# Minibinder variants against a bacterial methyltransferase type 11

The target was methyltransferase type 11 from bacteria.

Target sequence: MLNLFEPGESDDGRIVTLKGDACRATAALAGADSPTEFDVVFSNSLIEHVGGHARRCELATEIRKLAPRHWVQTPYRYFPVEPHWLFPGMQFMPVAARTQVAKRWPLAHTRPSTTNEALDAVLWTELLSAAEMRDYFPGSTLLKERVMGLTKSLIAVR

Starting binder sequence: QSAESFARAFRRFLRWLIKEKGGYDFTAKVLIVDLLKGEPAFTLAEIPGRKLEEFFERIVRLFQ

Predicted structure:
Amino acid sequence: MLNLFEPGESDDGRIVTLKGDACRATAALAGADSPTEFDVVFSNSLIEHVGGHARRCELATEIRKLAPRHWVQTPYRYFPVEPHWLFPGMQFMPVAARTQVAKRWPLAHTRPSTTNEALDAVLWTELLSAAEMRDYFPGSTLLKERVMGLTKSLIAVR
Amino acid sequence: QSAESFARAFRRFLRWLIKEKGGYDFTAKVLIVDLLKGEPAFTLAEIPGRKLEEFFERIVRLFQ
Repeated sequence: MLNLFEPGESDDGRIVTLKGDACRATAALAGADSPTEFDVVFSNSLIEHVGGHARRCELATEIRKLAPRHWVQTPYRYFPVEPHWLFPGMQFMPVAARTQVAKRWPLAHTRPSTTNEALDAVLWTELLSAAEMRDYFPGSTLLKERVMGLTKSLIAVR
Repeated sequence: QSAESFARAFRRFLRWLIKEKGGYDFTAKVLIVDLLKGEPAFTLAEIPGRKLEEFFERIVRLFQ
């Protein structure tokens, strides 16, 4: 589920959707003449897609700056099945091996046709550990979603 | 079981927000930062405090 509210489905038109760089959220919102202060920021399955550690730091800083409360969810690195590719153990493989799997795996949500497309798809997702989430959201409570006793996702809440 | 865990977490989170605002007589400014059709997007919503529980229960269902 990519969006909680579909455009045009609001009951009073107080729901607005904008595109922009989440790691530069304050600037993107300000550039669209949008408010930049909120009561709470909610984010699901985004931080693992922003393009590396530095960008994840930027995103976390923006989230903490935009509101006093947040709910930030992401899949857990050490859950046995990688949820974006549905290939067991994918998250533990070297990038080159993951790229070859991405080109050939029939159950993937994305079917890249070239090596560069496969590499882009693989690099698009970098799963996070609990230690990393604590570092990105210091002072936040780290909650764990469990399935059958295994941690499936992490949630940073303040 | 996982849905129940999220529901408890959301209720605690909601309680923090309502307590901070001094009750239900307010409008919450919510920012959602997620992917929309594979691209980062911002969804801004103003939600009356009386409707916050319904709103966050919809969010919980997205994890399921």

All structures and effects on binding described here, however plausible, were predicted by computation and not measured.

## S to N at position 2 and P to Q at position 40

Mutating the starting binder from S to N at position 2 and from P to Q at position 40 was predicted to be harmless but brought no gain. N2, in the N-terminal loop, made no lasting contact. In the second strand, P40 had only grazed the target, whereas Q40 hydrogen-bonded to the backbone of target G20 and A22 and rested against A22. Despite these contacts, the starting design remained the parent, the sequence on which further mutations were made.

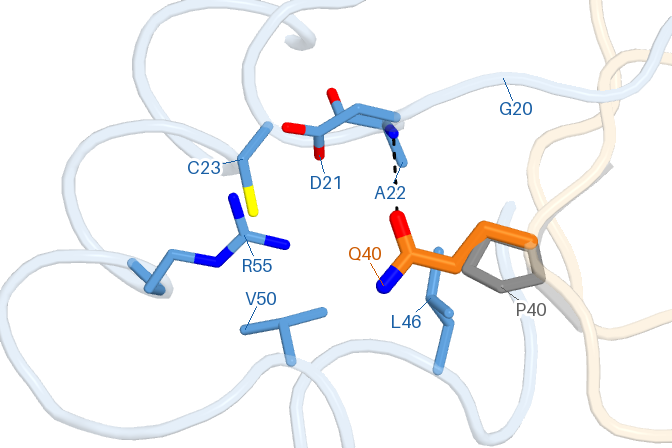
P to Q at position 40 near target G20, A22 and L46, with the old side chain gray, the new one orange and target residues blue. Here and below, any dashes link polar atoms that lie close in one sampled model; only those that persist from model to model count as bonds in the text.

## S to N at position 2

On its own, S to N at position 2 ranked about the same as the parent. Serine had lightly brushed target E145, R146 and V147, while asparagine lay against R146 and hydrogen-bonded to its backbone. That bond was absent from the previous design, suggesting a mobile terminus. The mutation was not kept.

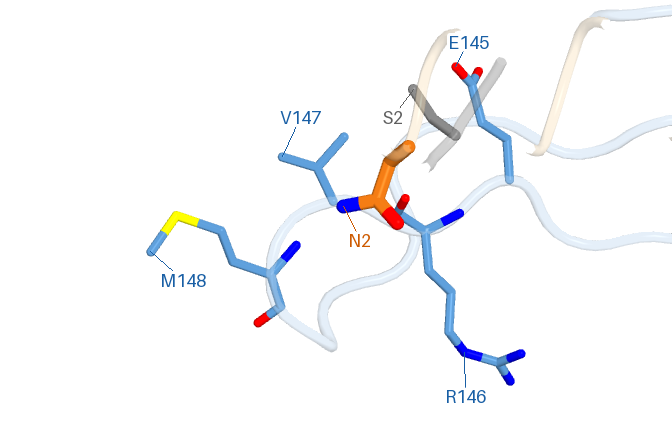
S to N at position 2 beside target E145, R146 and V147.

## L to W at position 31 and L to N at position 44

The design combining L to W at position 31 with L to N at position 44 was predicted to bind more weakly. In the first strand, W31 preserved leucine's contacts with target F38 and V41 and also reached A25, E62, I63 and L66. In the second, binder N44 gained a hydrogen bond to target S34 but lost contact with L18. Backbone pairing survived at both sites, so the cost may have come from crowding by tryptophan or from placing an amide on a hydrophobic patch. Both leucines were retained.

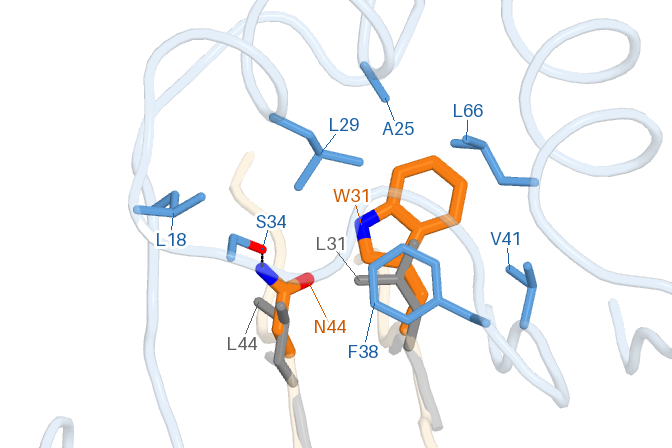
L to W at position 31 and L to N at position 44 among target L18, S34, F38 and V41.

## F to V at position 6

A single mutation, F to V at position 6, was predicted to be helpful. In the first helix, phenylalanine had lain against target W71, E145 and I155, and valine kept only E145 and I155. Elsewhere, binder L17 now met target V40, and binder L44 met target L29. The smaller side chain may have let the binder settle more comfortably in this pose. This design became the parent.

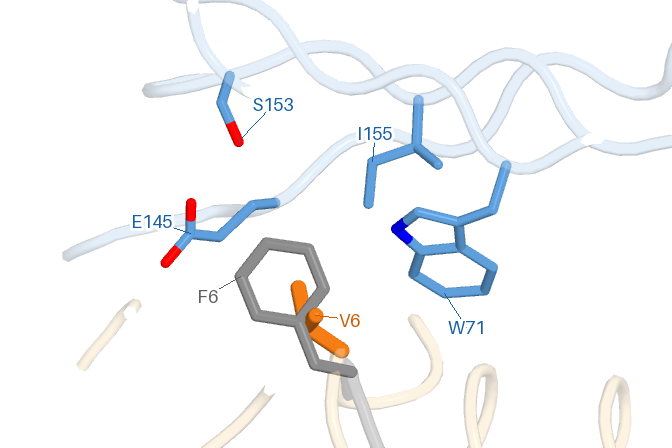
F to V at position 6 beside target W71, E145 and I155.

## A to T at position 9, A to G at position 41 and L to M at position 44

Predicted binding changed little with A to T at position 9, A to G at position 41 and L to M at position 44. T9 leaned on target W71, which alanine had scarcely reached, and position 41 stayed marginal. Flexible, nonpolar M44 preserved leucine's contacts and added packing against target V16 and S34. None of these mutations was carried forward.

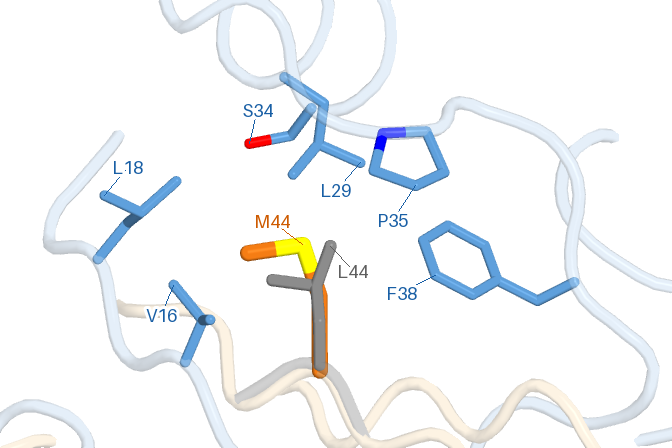
L to M at position 44 among target V16, L18, L29, S34 and F38.

## R to K at position 58

The exchange of R to K at position 58 left the ranking essentially unchanged. Neither side chain made a persistent target contact from this site in the second helix, and the positive charge was conserved, which probably accounted for the result. The parent kept arginine.

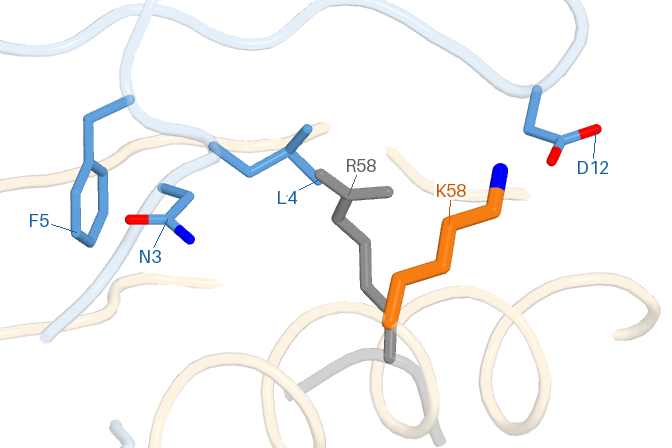
R to K at position 58 near target L4, F5 and D12.

## E to D at position 39, P to Q at position 40 and L to W at position 44

Together, E to D at position 39, P to Q at position 40 and L to W at position 44 gave neither a better nor a poorer predicted binder. The shorter acid maintained the salt bridge to target K19, and binder Q40 again engaged target A22. W44 stayed against target F38 but traded packing with L18 and L29 for V16, S34 and P35. Position 44 thus appeared to have room for a large hydrophobic group, but the parent was unchanged.

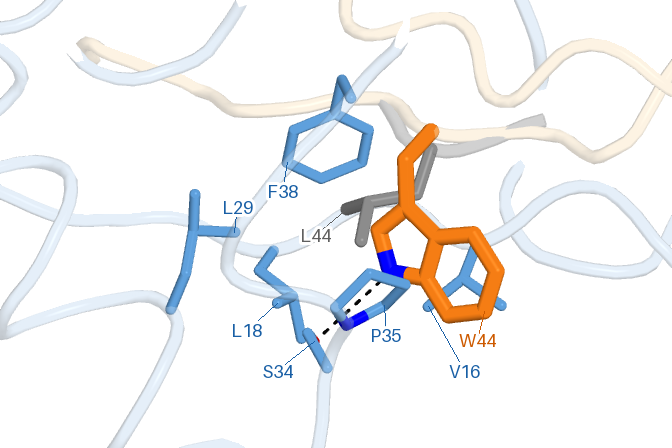
L to W at position 44 among target V16, S34, P35 and F38.

## D to N at position 34 and T to I at position 43

With D to N at position 34 and T to I at position 43, the binder was predicted to bind more tightly. In the parent, D34 of the first strand had touched target L2; N34 instead sat against target N44 and hydrogen-bonded to its backbone. An amide can donate a hydrogen bond as well as accept one, although aspartate had also bonded there in some earlier designs. I43, like threonine, only skimmed target I15, V16 and T17, and may have helped by favoring the strand conformation. Their contributions could not be separated, and both mutations passed into the new parent.

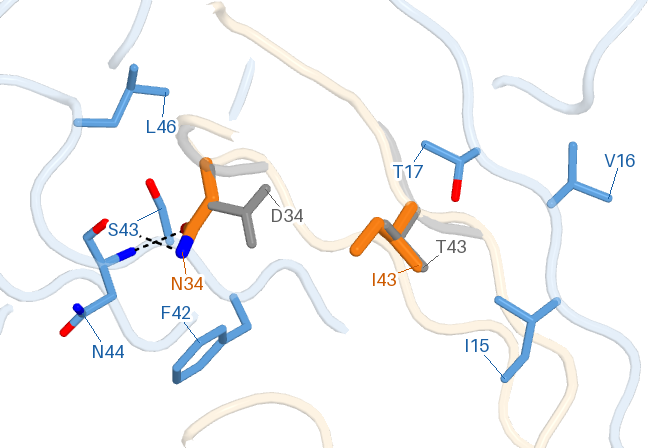
D to N at position 34 and T to I at position 43, with target I15, V16, T17 and N44.

## A to L at position 9 and A to L at position 45

Introducing A to L at position 9 and A to L at position 45 was predicted to be harmful. Both alanines had made only glancing contact, whereas L9 reached target W71 and L45 reached target I15. Binder F55 lost its own contact with I15, so L45 may have displaced a useful interaction, though crowding at position 9 was also possible. Both mutations were dropped.

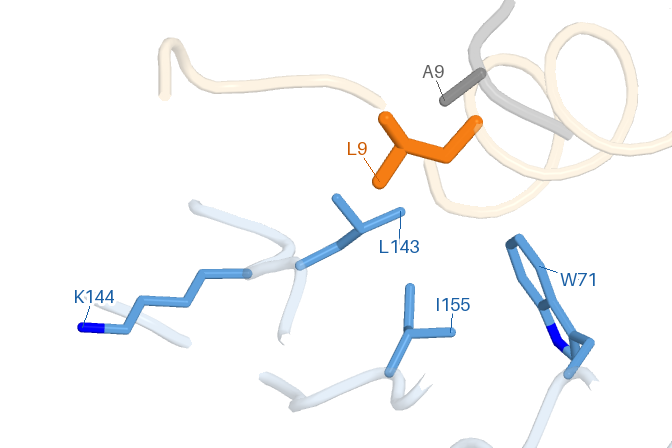
A to L at position 9 near target W71, L143 and I155.

## S to E at position 5

The design carrying S to E at position 5 ranked level with the parent. Neither residue engaged the target consistently from this site in the first helix, so the added charge apparently had no partner across the interface. Serine was retained.

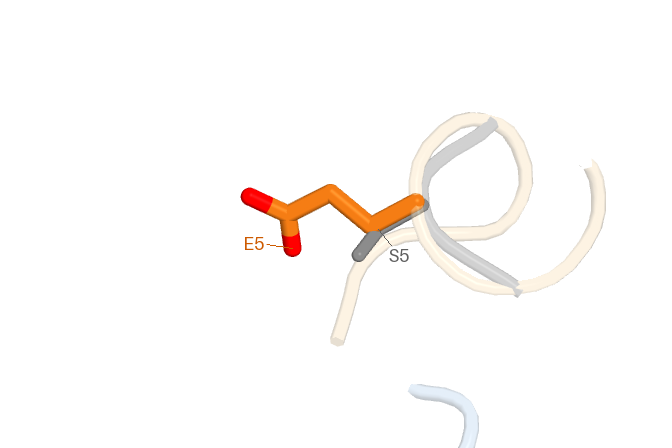
S to E at position 5, with no target residue close enough to be drawn.

## I to Y at position 32 and E to W at position 39

A poorer predicted binder resulted from I to Y at position 32 and E to W at position 39. Y32 contacted target F42, as isoleucine had, while W39 gave up glutamate's faint contact with target K19. These small differences did not clearly explain the decline. Tyrosine may have fitted the first strand less well, or the lost attraction to K19 may have mattered. The parent stood.

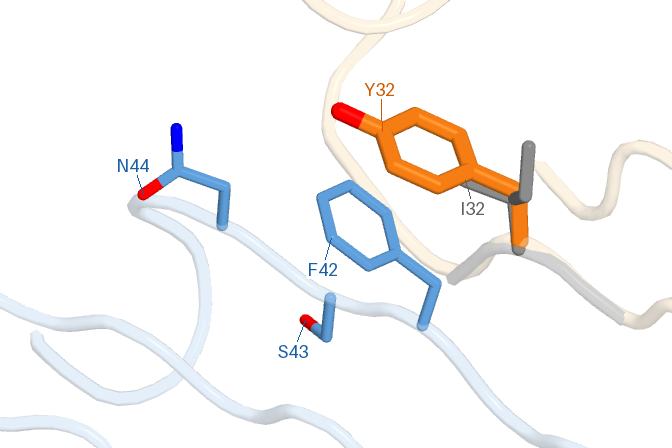
I to Y at position 32 beside target F42, S43 and N44.

## E to K at position 20, I to E at position 32 and A to M at position 41

The combination of E to K at position 20, I to E at position 32 and A to M at position 41 ranked far worse, and the binder adopted a different pose. Charge reversal at position 20 removed the salt bridge to target R69. Position 32 left target F42 and paired with the backbone of L18, while position 41, formerly near L18, paired with target N44 and touched F5. A carboxylate in place of a hydrophobic contact could have disfavored the original arrangement, but no mutation was tested alone. All were discarded.

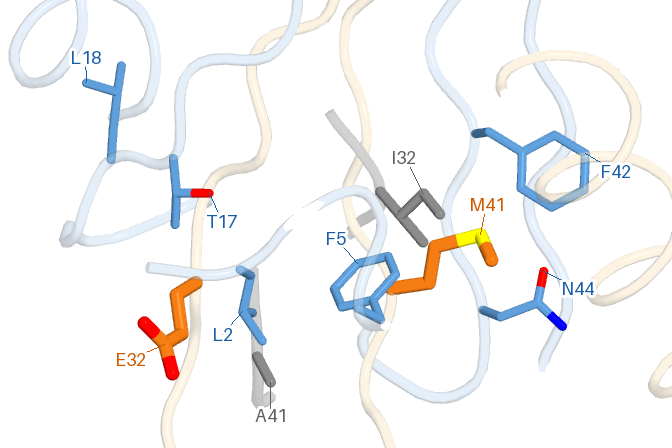
A to M at position 41 and I to E at position 32 near target F5, L18, F42 and N44, with the old binder laid onto the new pose.

## E to W at position 20, P to K at position 48 and R to Y at position 58

Mutating E to W at position 20, P to K at position 48 and R to Y at position 58 produced a better predicted binder. W20 replaced the salt bridge to target R69 with packing across D39, V40 and R69. Y58 lay against target I15, whereas arginine had only grazed L2, and position 48 remained out of steady contact.

The pose also shifted. Binder V6 left target E145 and I155, and binder F10 left W71. Binder Q1 reached target S45, and binder R8 formed a salt bridge to target E145 while approaching the like-charged K152. The new aromatic rings may have helped by covering nonpolar surface, but their effect could not be separated from the rearrangement. This design became the parent.

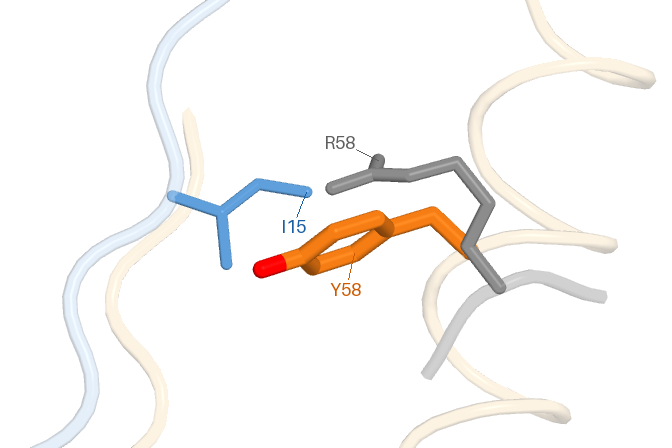
R to Y at position 58 beside target I15, with the old binder laid onto the new pose.

## F to Y at position 10 and K to Y at position 51

Changing F to Y at position 10 and K to Y at position 51 was predicted to be harmless, without benefit. Y10 preserved the aromatic contact with target F42, and Y51, in a loop, extended lysine's contact with target D11 to D12. Binder A9 lost touch with target F42 and N44, possibly offsetting any gain. Neither tyrosine was kept.

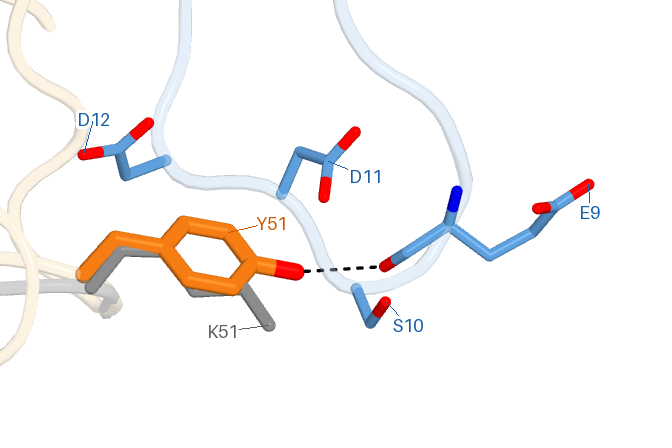
K to Y at position 51 near target D11 and D12.

## N to G at position 34 and L to F at position 35

The design with N to G at position 34 and L to F at position 35 was predicted to bind about as tightly as the parent. Glycine lost the hydrogen bond and packing with target N44, while F35 occupied leucine's site on target L46, H49 and W124. New hydrogen bonds from binder S5 to target N44 and from the backbone of binder P40 to target G20 may have compensated. The parent was retained.

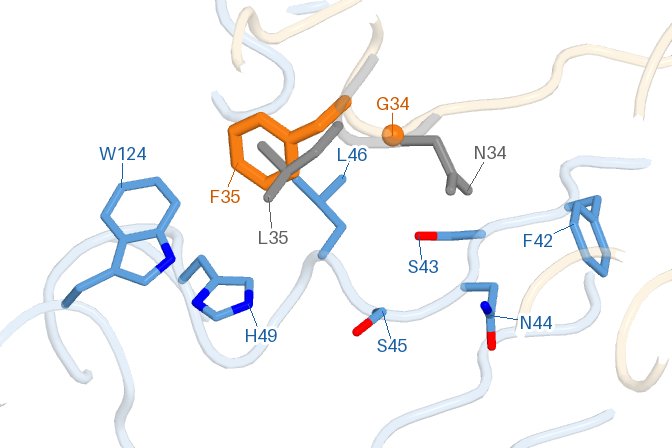
N to G at position 34 and L to F at position 35 near target N44, L46, H49 and W124.

## S to E at position 5, V to F at position 6 and N to D at position 34

The ranking hardly moved with S to E at position 5, V to F at position 6 and N to D at position 34. E5 stayed peripheral, and D34 lost the hydrogen bond to target N44. F6 now rested on target F42, where valine had merely brushed N44. Phenylalanine therefore faced a different surface than at the start, suggesting that valine's earlier advantage depended on the pose. These mutations were not adopted.

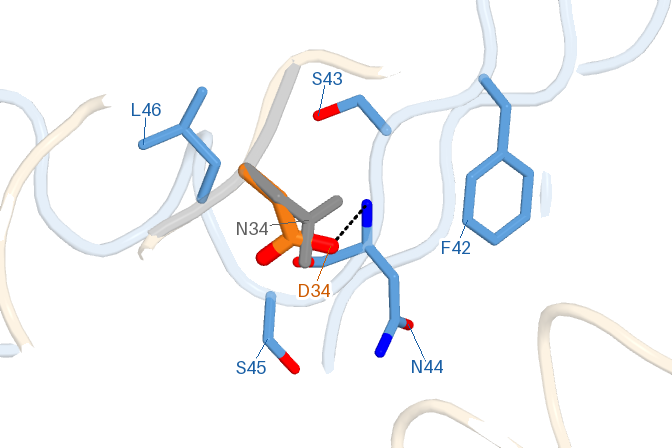
N to D at position 34 beside target F42, N44 and L46.

## G to W at position 38

Predicted binding was indifferent to G to W at position 38. Neither residue held a stable target contact from this loop, so the large ring presumably had nothing on the target to cover. Glycine stayed.

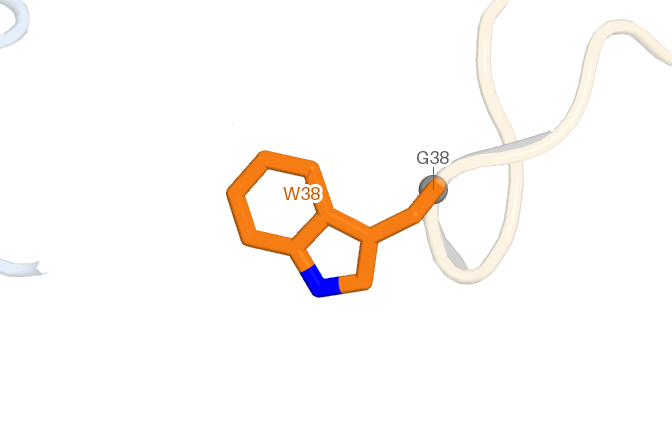
G to W at position 38, with no target residue near enough to be shown.

## The final design and the target's preferences

The best design carried F to V at position 6, E to W at position 20, D to N at position 34, T to I at position 43, P to K at position 48 and R to Y at position 58. It ranked far better than the start, and its interface was predicted with confidence.

Final binder sequence: QSAESVARAFRRFLRWLIKWKGGYDFTAKVLIVNLLKGEPAFILAEIKGRKLEEFFEYIVRLFQ

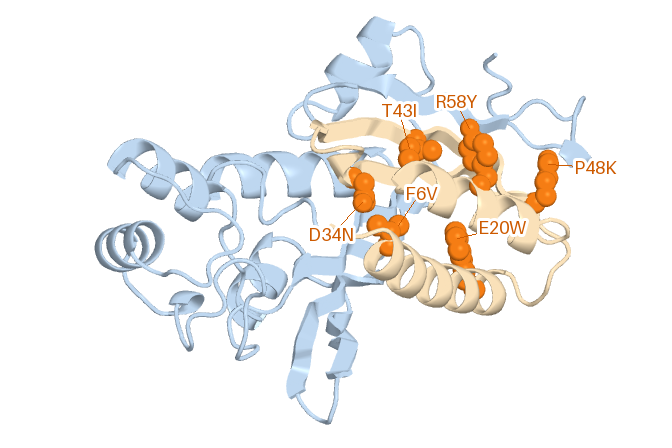
The whole final complex, with the target pale blue, the binder pale orange and side chains that differ from the start as orange spheres.

The predictions favored a binder anchored by backbone pairing along both strands. Binder K29, L31 and V33 paired with target D39, V40 and F42, while binder F42, L44 and E46 paired with target L18, V16 and R14. Hydrophobic side chains accompanied this pairing: aliphatic residues at positions 30 to 33, leucine or phenylalanine at 35, phenylalanine at 42, and leucine at 44, where methionine and tryptophan were also tolerated. Asparagine at 34 bonded to target N44 but appeared replaceable, and either acid at 39 could pair with target K19.

On the helices, the predictions favored aromatic rings. Binder F10, F13, W16 and W20 covered the target surface around V40, F42, R69 and W71, and binder F55 and Y58 met target I15. The preferred size at position 6 seemed to depend on the pose.

The predictions argued against charge or added bulk at position 32, tryptophan at 31 combined with a polar residue at 44, and leucines at both 9 and 45, although each warning came from designs with several mutations. Single mutations at peripheral positions such as 2, 5 and 38 made little difference, and additional contacts alone did not reliably yield a better predicted binder.